The target was a bacterial DUF1330 domain-containing protein.

Target sequence: MSNEYEWATDPKWVQETMAGWDMSKPVGMLNLLKFRRYAKYASDTNELPCSGAEAYSRYAVLIKPMLDAIGAKVTHSEYLTMLGPPDEWDRAFIVRYEHASDLVNLTQNPDYHLVAPHRTAALADTRLVMMDFDDSGLF

Starting nanobody (VHH), numbered sequentially along the chain: QVQLQESGGGLVQAGGSLRLSCAASGSLSSVDAVGWYRQAPGKQREFVAISTDTIALYAGSVKGRFTISRDNAKNTVYLQMNSLEPEDTAVYYCNVVKDLKDYWGQGTQVTVSA

Co-folded model of the target and the binder:
């Protein structure tokens, strides 16, 4: 049974999606997360049963030092209000990478793949939106 | 609330070994992760190692030379440092993550002479 959000952590998908980006420039990654009530790990896992939010915490504690090492910054919010549809997302934040290549390299790091299953197990739904930091446009 | 106290730092020759200890005031079995960071003069604090119940991760510069471990019965975190290099000279800080909050010790100095 495939996990429906494996593309979010798949290095080939990330590399292909970013093919048109300038790898030397900063990028932001908007994360929208909806947690499962119960985390969905592979059937052969050594992980104890937990909620989706708890599984995401397992991911978060391990990914943070990797983000710190590349100088990535997380813009965090404790409070989320959807103007609509209501109750669609549980958490939102932006990760700023100083270079787009940092994001690609993170997903290719073997240590990342040790921790990414926690993210997949945690999420009932997610959006990952890549953004540049260009204020020469209209919006 | 977790209080942390490091010990075991000191002066060591390049190529040598040193074991750092970190005593925690609370149970380590209830924490999210334990870790070690370091700060050399004029540099930002940098990641060294982190461990959960199932995974340990290391900074690339120390991988294969350093090992994080813990003894939950003694509420103590360890960092075994082998094949030390002068670039490992820093104040080493014990870290515990509990309820997604970081707790830090006061640091112990490690100095590696050429």
């Amino acid at each position: 049974m495939s996990n429906e959000y494996e593309w979010a952590t798949d290095p080939k998908w990330v590399q292909e999606t970013m093919a048109g980006w300038d790898m030397s420039k900063p990028v932001g990654m908007l994360n929208l997360l909806k947690f499962r009530r119960y985390a969905k790990y592979a059937s052969d896992t050594n992980e104890l049963p937990c909620s989706g939010a708890e599984a995401y915490s397992r991911y978060a504690v391990l990914i943070k030092p990797m983000l710190d090492a590349i100088g990535a910054k997380v813009t965090h919010s404790e409070y989320l209000t959807m103007l609509g549809p209501p109750d669609e997302w549980d958490r939102a934040f932006i990760v700023r990478y100083e270079h787009a290549s940092d994001l690609v390299n993170l997903t290719q790091n073997p240590d990342y793949h040790l921790v990414a299953p926690h993210r997949t197990a945690a999420l009932a739904d997610t959006r990952l939106v890549m953004m540049d930091f260009d204020d020469s446009g209209l919006f | 609330q977790v209080q942390l106290q490091e010990s075991g730092g000191g002066l060591v020759q390049a190529g040598g070994s040193l074991r750092l200890s970190c005593a925690a005031s609370g149970s380590l079995s209830s924490v999210d992760a334990v870790g070690w960071y370091r700060q050399a003069p004029g540099k930002q604090r940098e990641f060294v190692a982190i461990s959960t119940d199932t995974i340990a991760l290391y900074a690339g510069s120390v991988k294969g030379r350093f090992t994080i471990s813990r003894d939950n019965a003694k509420n103590t975190v360890y960092l075994q440092m082998n094949s030390l290099e002068p670039e490992d000279t820093a104040v080493y800080y014990c870290n515990v993550v509990k309820d997604l909050k970081d707790y830090w010790g006061q640091g112990t100095q490690v100095t590696v002479s050429a």

All structures and binding effects described here were predicted by computation, and none was measured in an experiment.

## Step 1: D32→E

Binder residue D32, in the CDR1 loop, lay against V61 on a target helix. The D32→E form of the binder was predicted to grip the target about as tightly as the starting sequence. Glutamate only grazed V61, while binder V97 gained contact with that residue. A longer acid apparently offered no net advantage beside a nonpolar side chain, and D32 was retained.

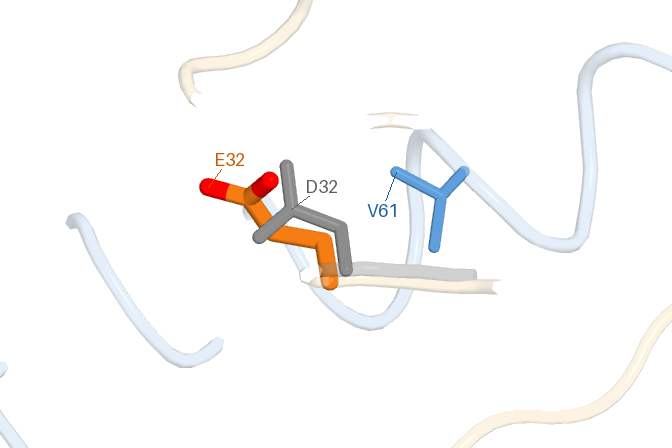
Binder replacement D32→E is shown beside target V61, with the old side chain in gray, the new one in orange and the target in blue. The close-ups each come from a single predicted structure, whose polar contacts are dashed; a bond that most other predictions lack is treated as absent in the text.

## Step 2: I55→V

Binder I55, in CDR2, rested against target L62. In this binder, I55→V boosted predicted binding. Valine kept the L62 contact and also met target L114. It is one carbon smaller than isoleucine and may have fitted more easily against these helical residues. The variant became the parent sequence, the best design so far and the basis for the next replacement.

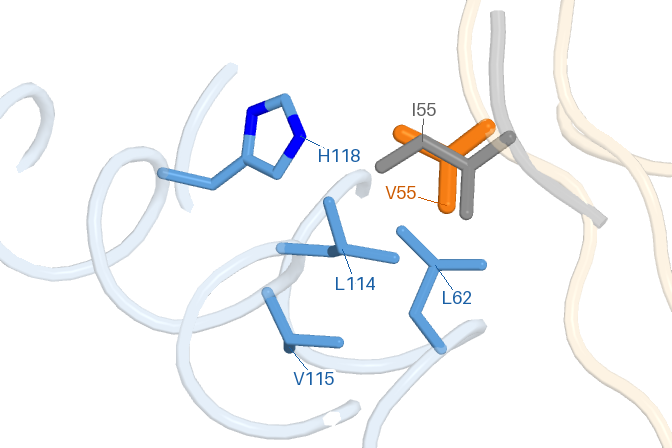
Binder replacement I55→V is shown with target L62, L114, V115 and H118.

## Step 3: T54→I

Binder T54, in CDR2, lay against the target loop residue E47 and formed a hydrogen bond with it. After T54→I, modelled binding moved sharply downward relative to the parent sequence. The variant could not be placed reliably on the target, so its contacts were unknown. Isoleucine is branched like threonine but is larger and lacks the hydroxyl, suggesting that the hydrogen bond, the small size or both mattered. T54 was kept.

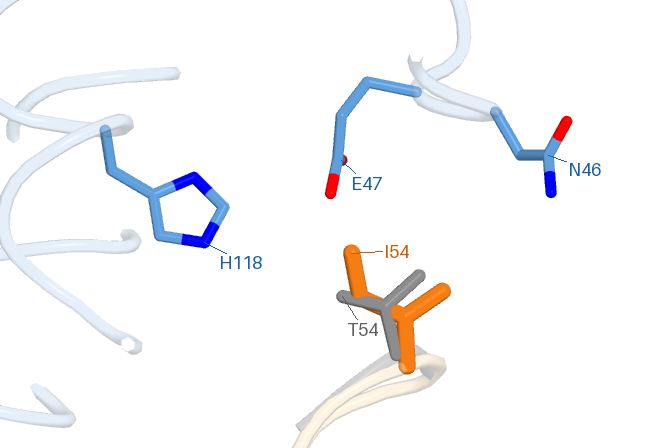
Binder replacement T54→I is shown near target N46, E47 and H118.

## Step 4: V55→T

The replacement V55→T put a hydroxyl in place of a methyl group on the binder side chain that touched target L62 and L114. Predicted binding was about on par with that of the parent sequence. Threonine touched L62 but not L114, and binder L100 lost contact with target S57. Compact shape therefore seemed a likelier source of valine's earlier advantage than the L114 contact. The parent sequence kept V55.

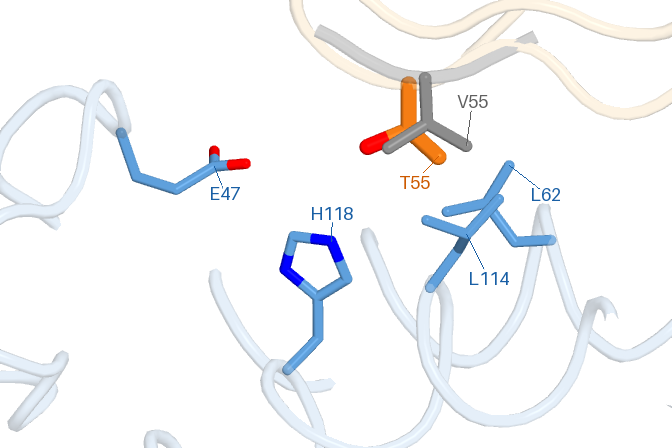
Binder replacement V55→T is shown with target E47, L62, L114 and H118.

## Step 5: D53→R

Binder D53, in CDR2, had no consistent contact with the target. When placed in the parent sequence, D53→R shifted predicted binding favorably. Arginine formed a hydrogen bond to the backbone of target N46 and lay against L48. Its length probably let it carry a hydrogen-bond donor to this loop while also covering nonpolar surface. R53 was carried forward alongside V55.

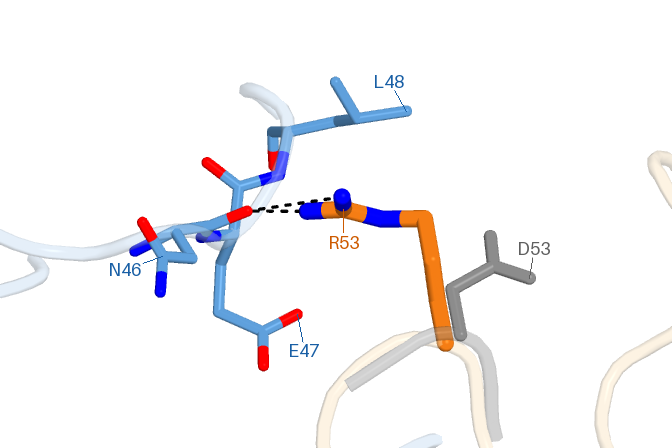
Binder replacement D53→R is shown beside target N46, E47 and L48.

## Step 6: R53→S

A short, polar serine next replaced the binder arginine that reached target N46 and L48. The R53→S form was predicted to grip the target less tightly than the parent sequence. Serine made no lasting contact with the target. Although its hydroxyl can donate a hydrogen bond, it presumably lay too far from the loop, and R53 stayed.

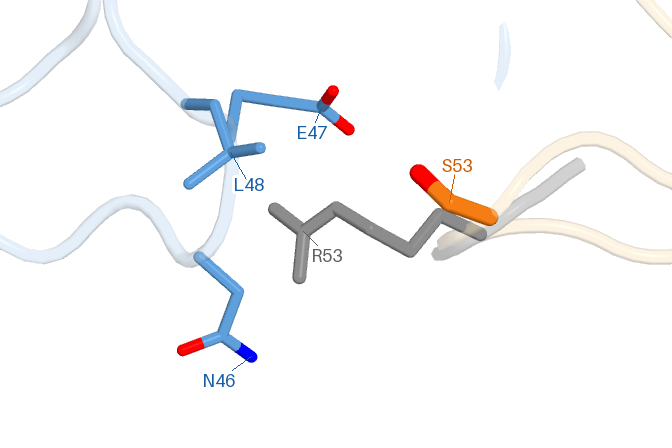
Binder replacement R53→S is shown with target N46, E47 and L48.

## Step 7: T54→P

Binder T54 now touched target N46 as well as E47, and still formed its hydrogen bond to E47. In this binder, T54→P greatly reduced predicted binding. No dependable arrangement of the complex emerged. Proline removes both the hydroxyl and the backbone NH and restricts the main chain, so it may have cost the hydrogen bond and distorted CDR2. The replacement was discarded.

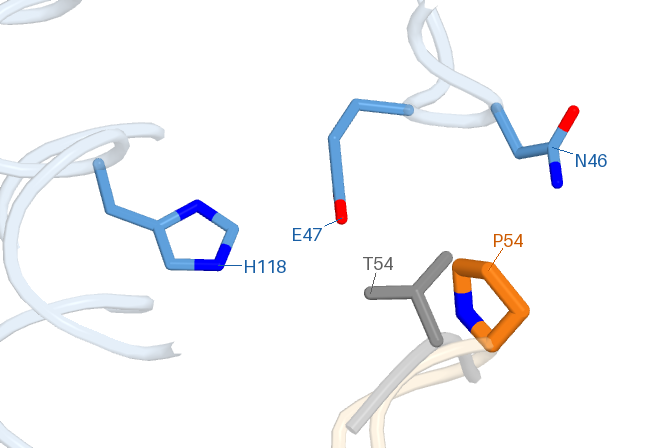
Binder replacement T54→P is shown near target N46, E47 and H118.

## Step 8: R53→I

The replacement R53→I put a branched hydrocarbon where the binder's arginine had bonded to the target N46 backbone and touched L48. Computed binding moved downward relative to the parent sequence. Isoleucine did not engage the target steadily, even at nonpolar L48. Hydrophobic character apparently could not substitute for reach and hydrogen bonding, so R53 was retained.

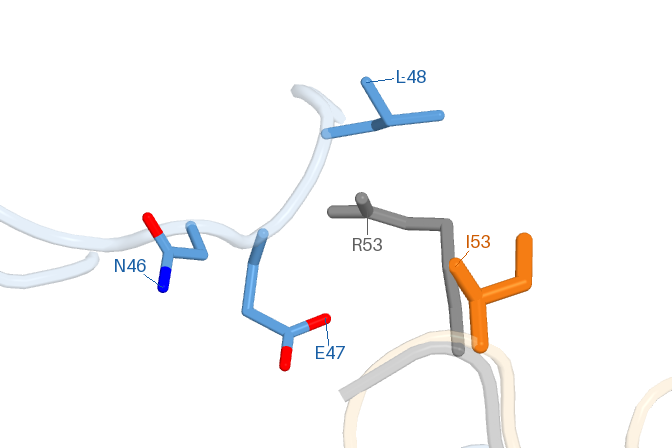
Binder replacement R53→I is shown beside target N46, E47 and L48.

## Step 9: R53→N

With R53→N, a neutral amide replaced the binder side chain that spanned the gap to target N46 and L48. Predicted binding was worse than that of the parent sequence. Asparagine, like serine, could donate a hydrogen bond but found no stable partner on the target. Together, the variants at this position suggested a need for length, although they did not separate length from positive charge. R53 again remained.

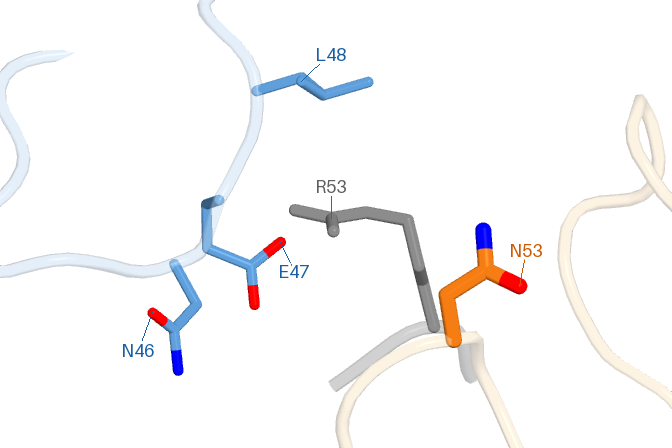
Binder replacement R53→N is shown with target N46, E47 and L48.

## Step 10: D32→G

In the parent sequence at this stage, binder D32 only brushed target V61. Introducing D32→G shifted modelled binding unfavorably. Glycine, having no side chain, kept no regular contact with the target. Losing so light a contact hardly explained the result alone, and greater flexibility in CDR1 may have contributed. The replacement was not adopted.

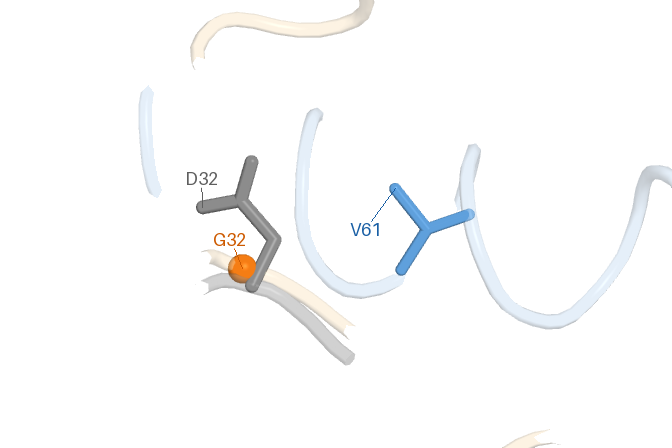
Binder replacement D32→G is shown beside target V61.

## Step 11: T54→H

A polar ring replaced the binder threonine that touched target N46 and hydrogen-bonded to E47. The T54→H form was predicted to grip the target far less tightly than the parent sequence. Histidine still lay against N46 and E47, but its hydrogen bond went to the N46 backbone instead of E47. Taken with isoleucine and proline, this suggested that the site favored threonine's particular size and its bond to E47, which another hydrogen bond could not simply replace. T54 was kept.

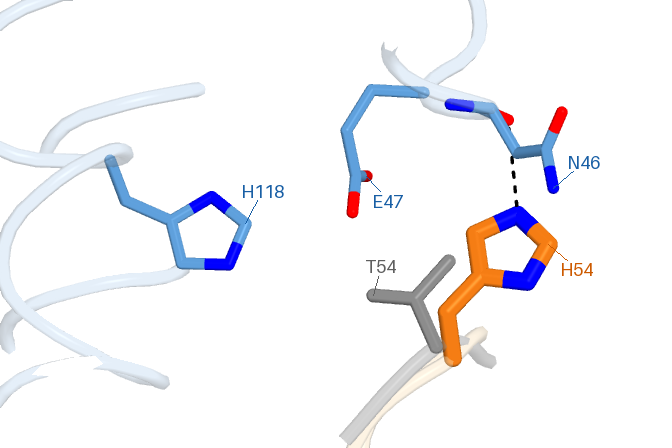
Binder replacement T54→H is shown with target N46, E47 and H118.

## Step 12: L57→Q

Binder L57, in CDR2, sat against target L62 and D111. In this binder, L57→Q reduced predicted binding severely. The variant's position on the target was too uncertain for contacts to be assigned. Glutamine is of broadly similar size but ends in a polar amide, which probably made a poor substitute for leucine's nonpolar surface beside L62. The parent sequence was unchanged.

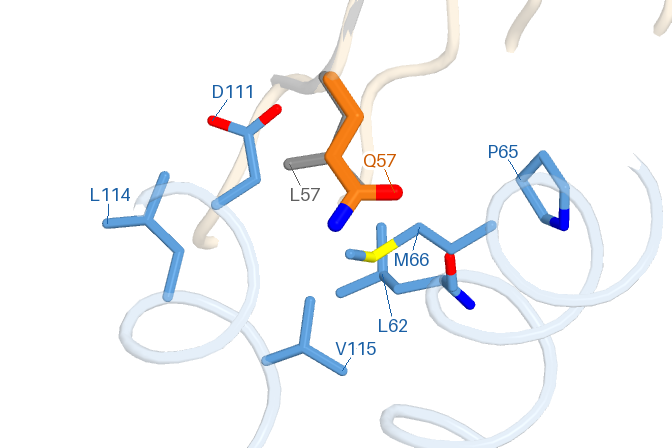
Binder replacement L57→Q, overlaid on the pose of the parent sequence, is shown with target L62, P65, M66, D111, L114 and V115.

## Step 13: S30→D

Binder S30, in CDR1, had no persistent partner on the target. After S30→D, modelled binding moved neither clearly up nor clearly down relative to the parent sequence. Aspartate likewise stayed out of the interface, although binder L57 gained contact with target L114. The added charge was probably too distant to matter, and S30 was retained.

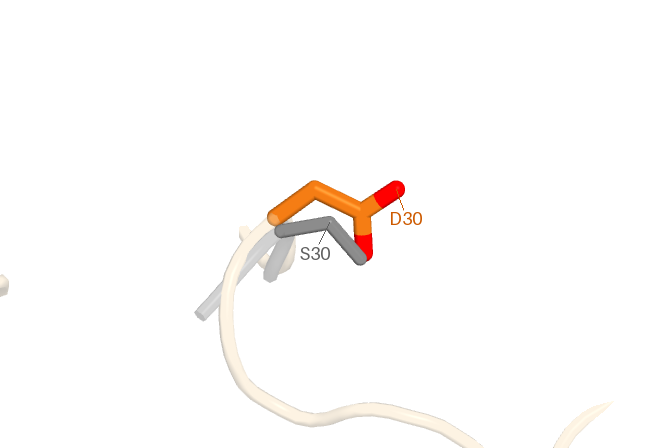
Binder replacement S30→D is shown with no target residue near enough to be drawn.

## Step 14: D32→L

The replacement D32→L exchanged the binder acid that skimmed target V61 for a nonpolar side chain of similar shape. Predicted binding was better than that of the parent sequence. Leucine settled against target S57, R58 and V61. Elsewhere, binder I50 gained contact with V61, and binder L100 lost contact with S57. Leucine probably covered this helix face better than either acid or glycine, since even charged R58 has a hydrocarbon stem. L32 joined the parent sequence.

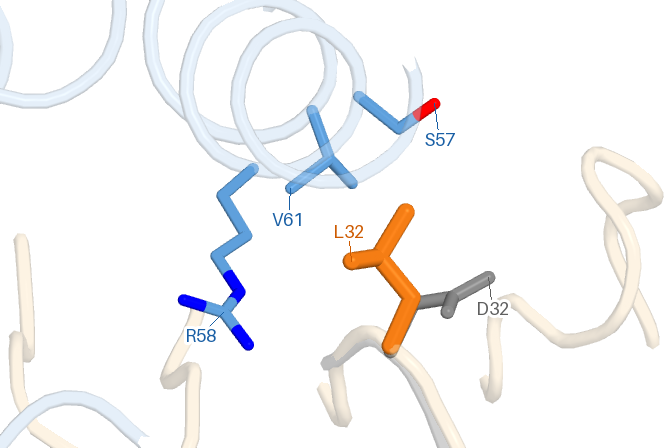
Binder replacement D32→L is shown with target S57, R58 and V61.

## Step 15: I50→W

Binder I50, in CDR2, now rested against target V61. When placed in the parent sequence, I50→W caused a large unfavorable shift in predicted binding. No trustworthy bound structure was obtained, leaving the cause uncertain. The broad, rigid indole ring may have been too bulky for the space beside the target helix. I50 was kept.

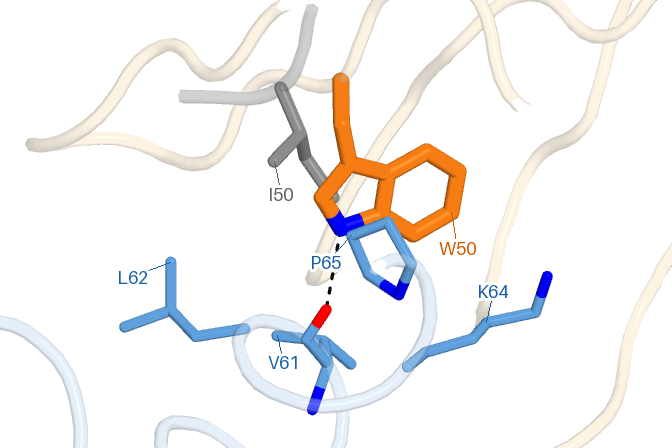
Binder replacement I50→W is shown near target V61, L62, K64 and P65.

## The final design

The best design carried D32→L, D53→R and I55→V. It was predicted to bind far better than the starting nanobody, and its interface was modelled with confidence.

Final sequence: QVQLQESGGGLVQAGGSLRLSCAASGSLSSVLAVGWYRQAPGKQREFVAISTRTVALYAGSVKGRFTISRDNAKNTVYLQMNSLEPEDTAVYYCNVVKDLKDYWGQGTQVTVSA

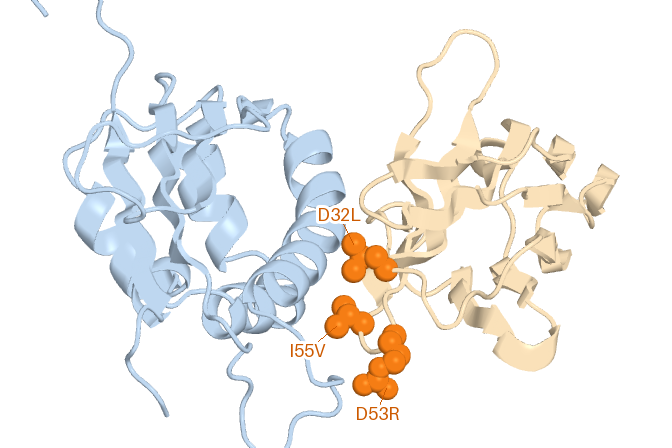
The whole final complex is shown with the target in pale blue, the binder in pale orange and the side chains that differ from the start as orange spheres.

Against the target helices, the predictions favored mostly nonpolar side chains of moderate size. Binder L32 covered target S57, R58 and V61, binder I50 met V61, and binder V55 and L57 shared L62. Position 55 suited a compact, branched residue, with threonine serving about as well as valine. Other contacts were present but untested: binder A33 and V97 with target V61, binder T52 with L62, framework F47 with target P65, and a salt bridge from framework K63 to target D111.

At the target loop from N46 to L48, the predictions favored specific polar partners: a long arginine at binder position 53 to reach the N46 backbone, and threonine at 54 to bond with E47. They argued against shorter replacements for R53 and glycine at 32, and most strongly against isoleucine, proline or histidine at 54, polar glutamine at 57 and bulky tryptophan at 50.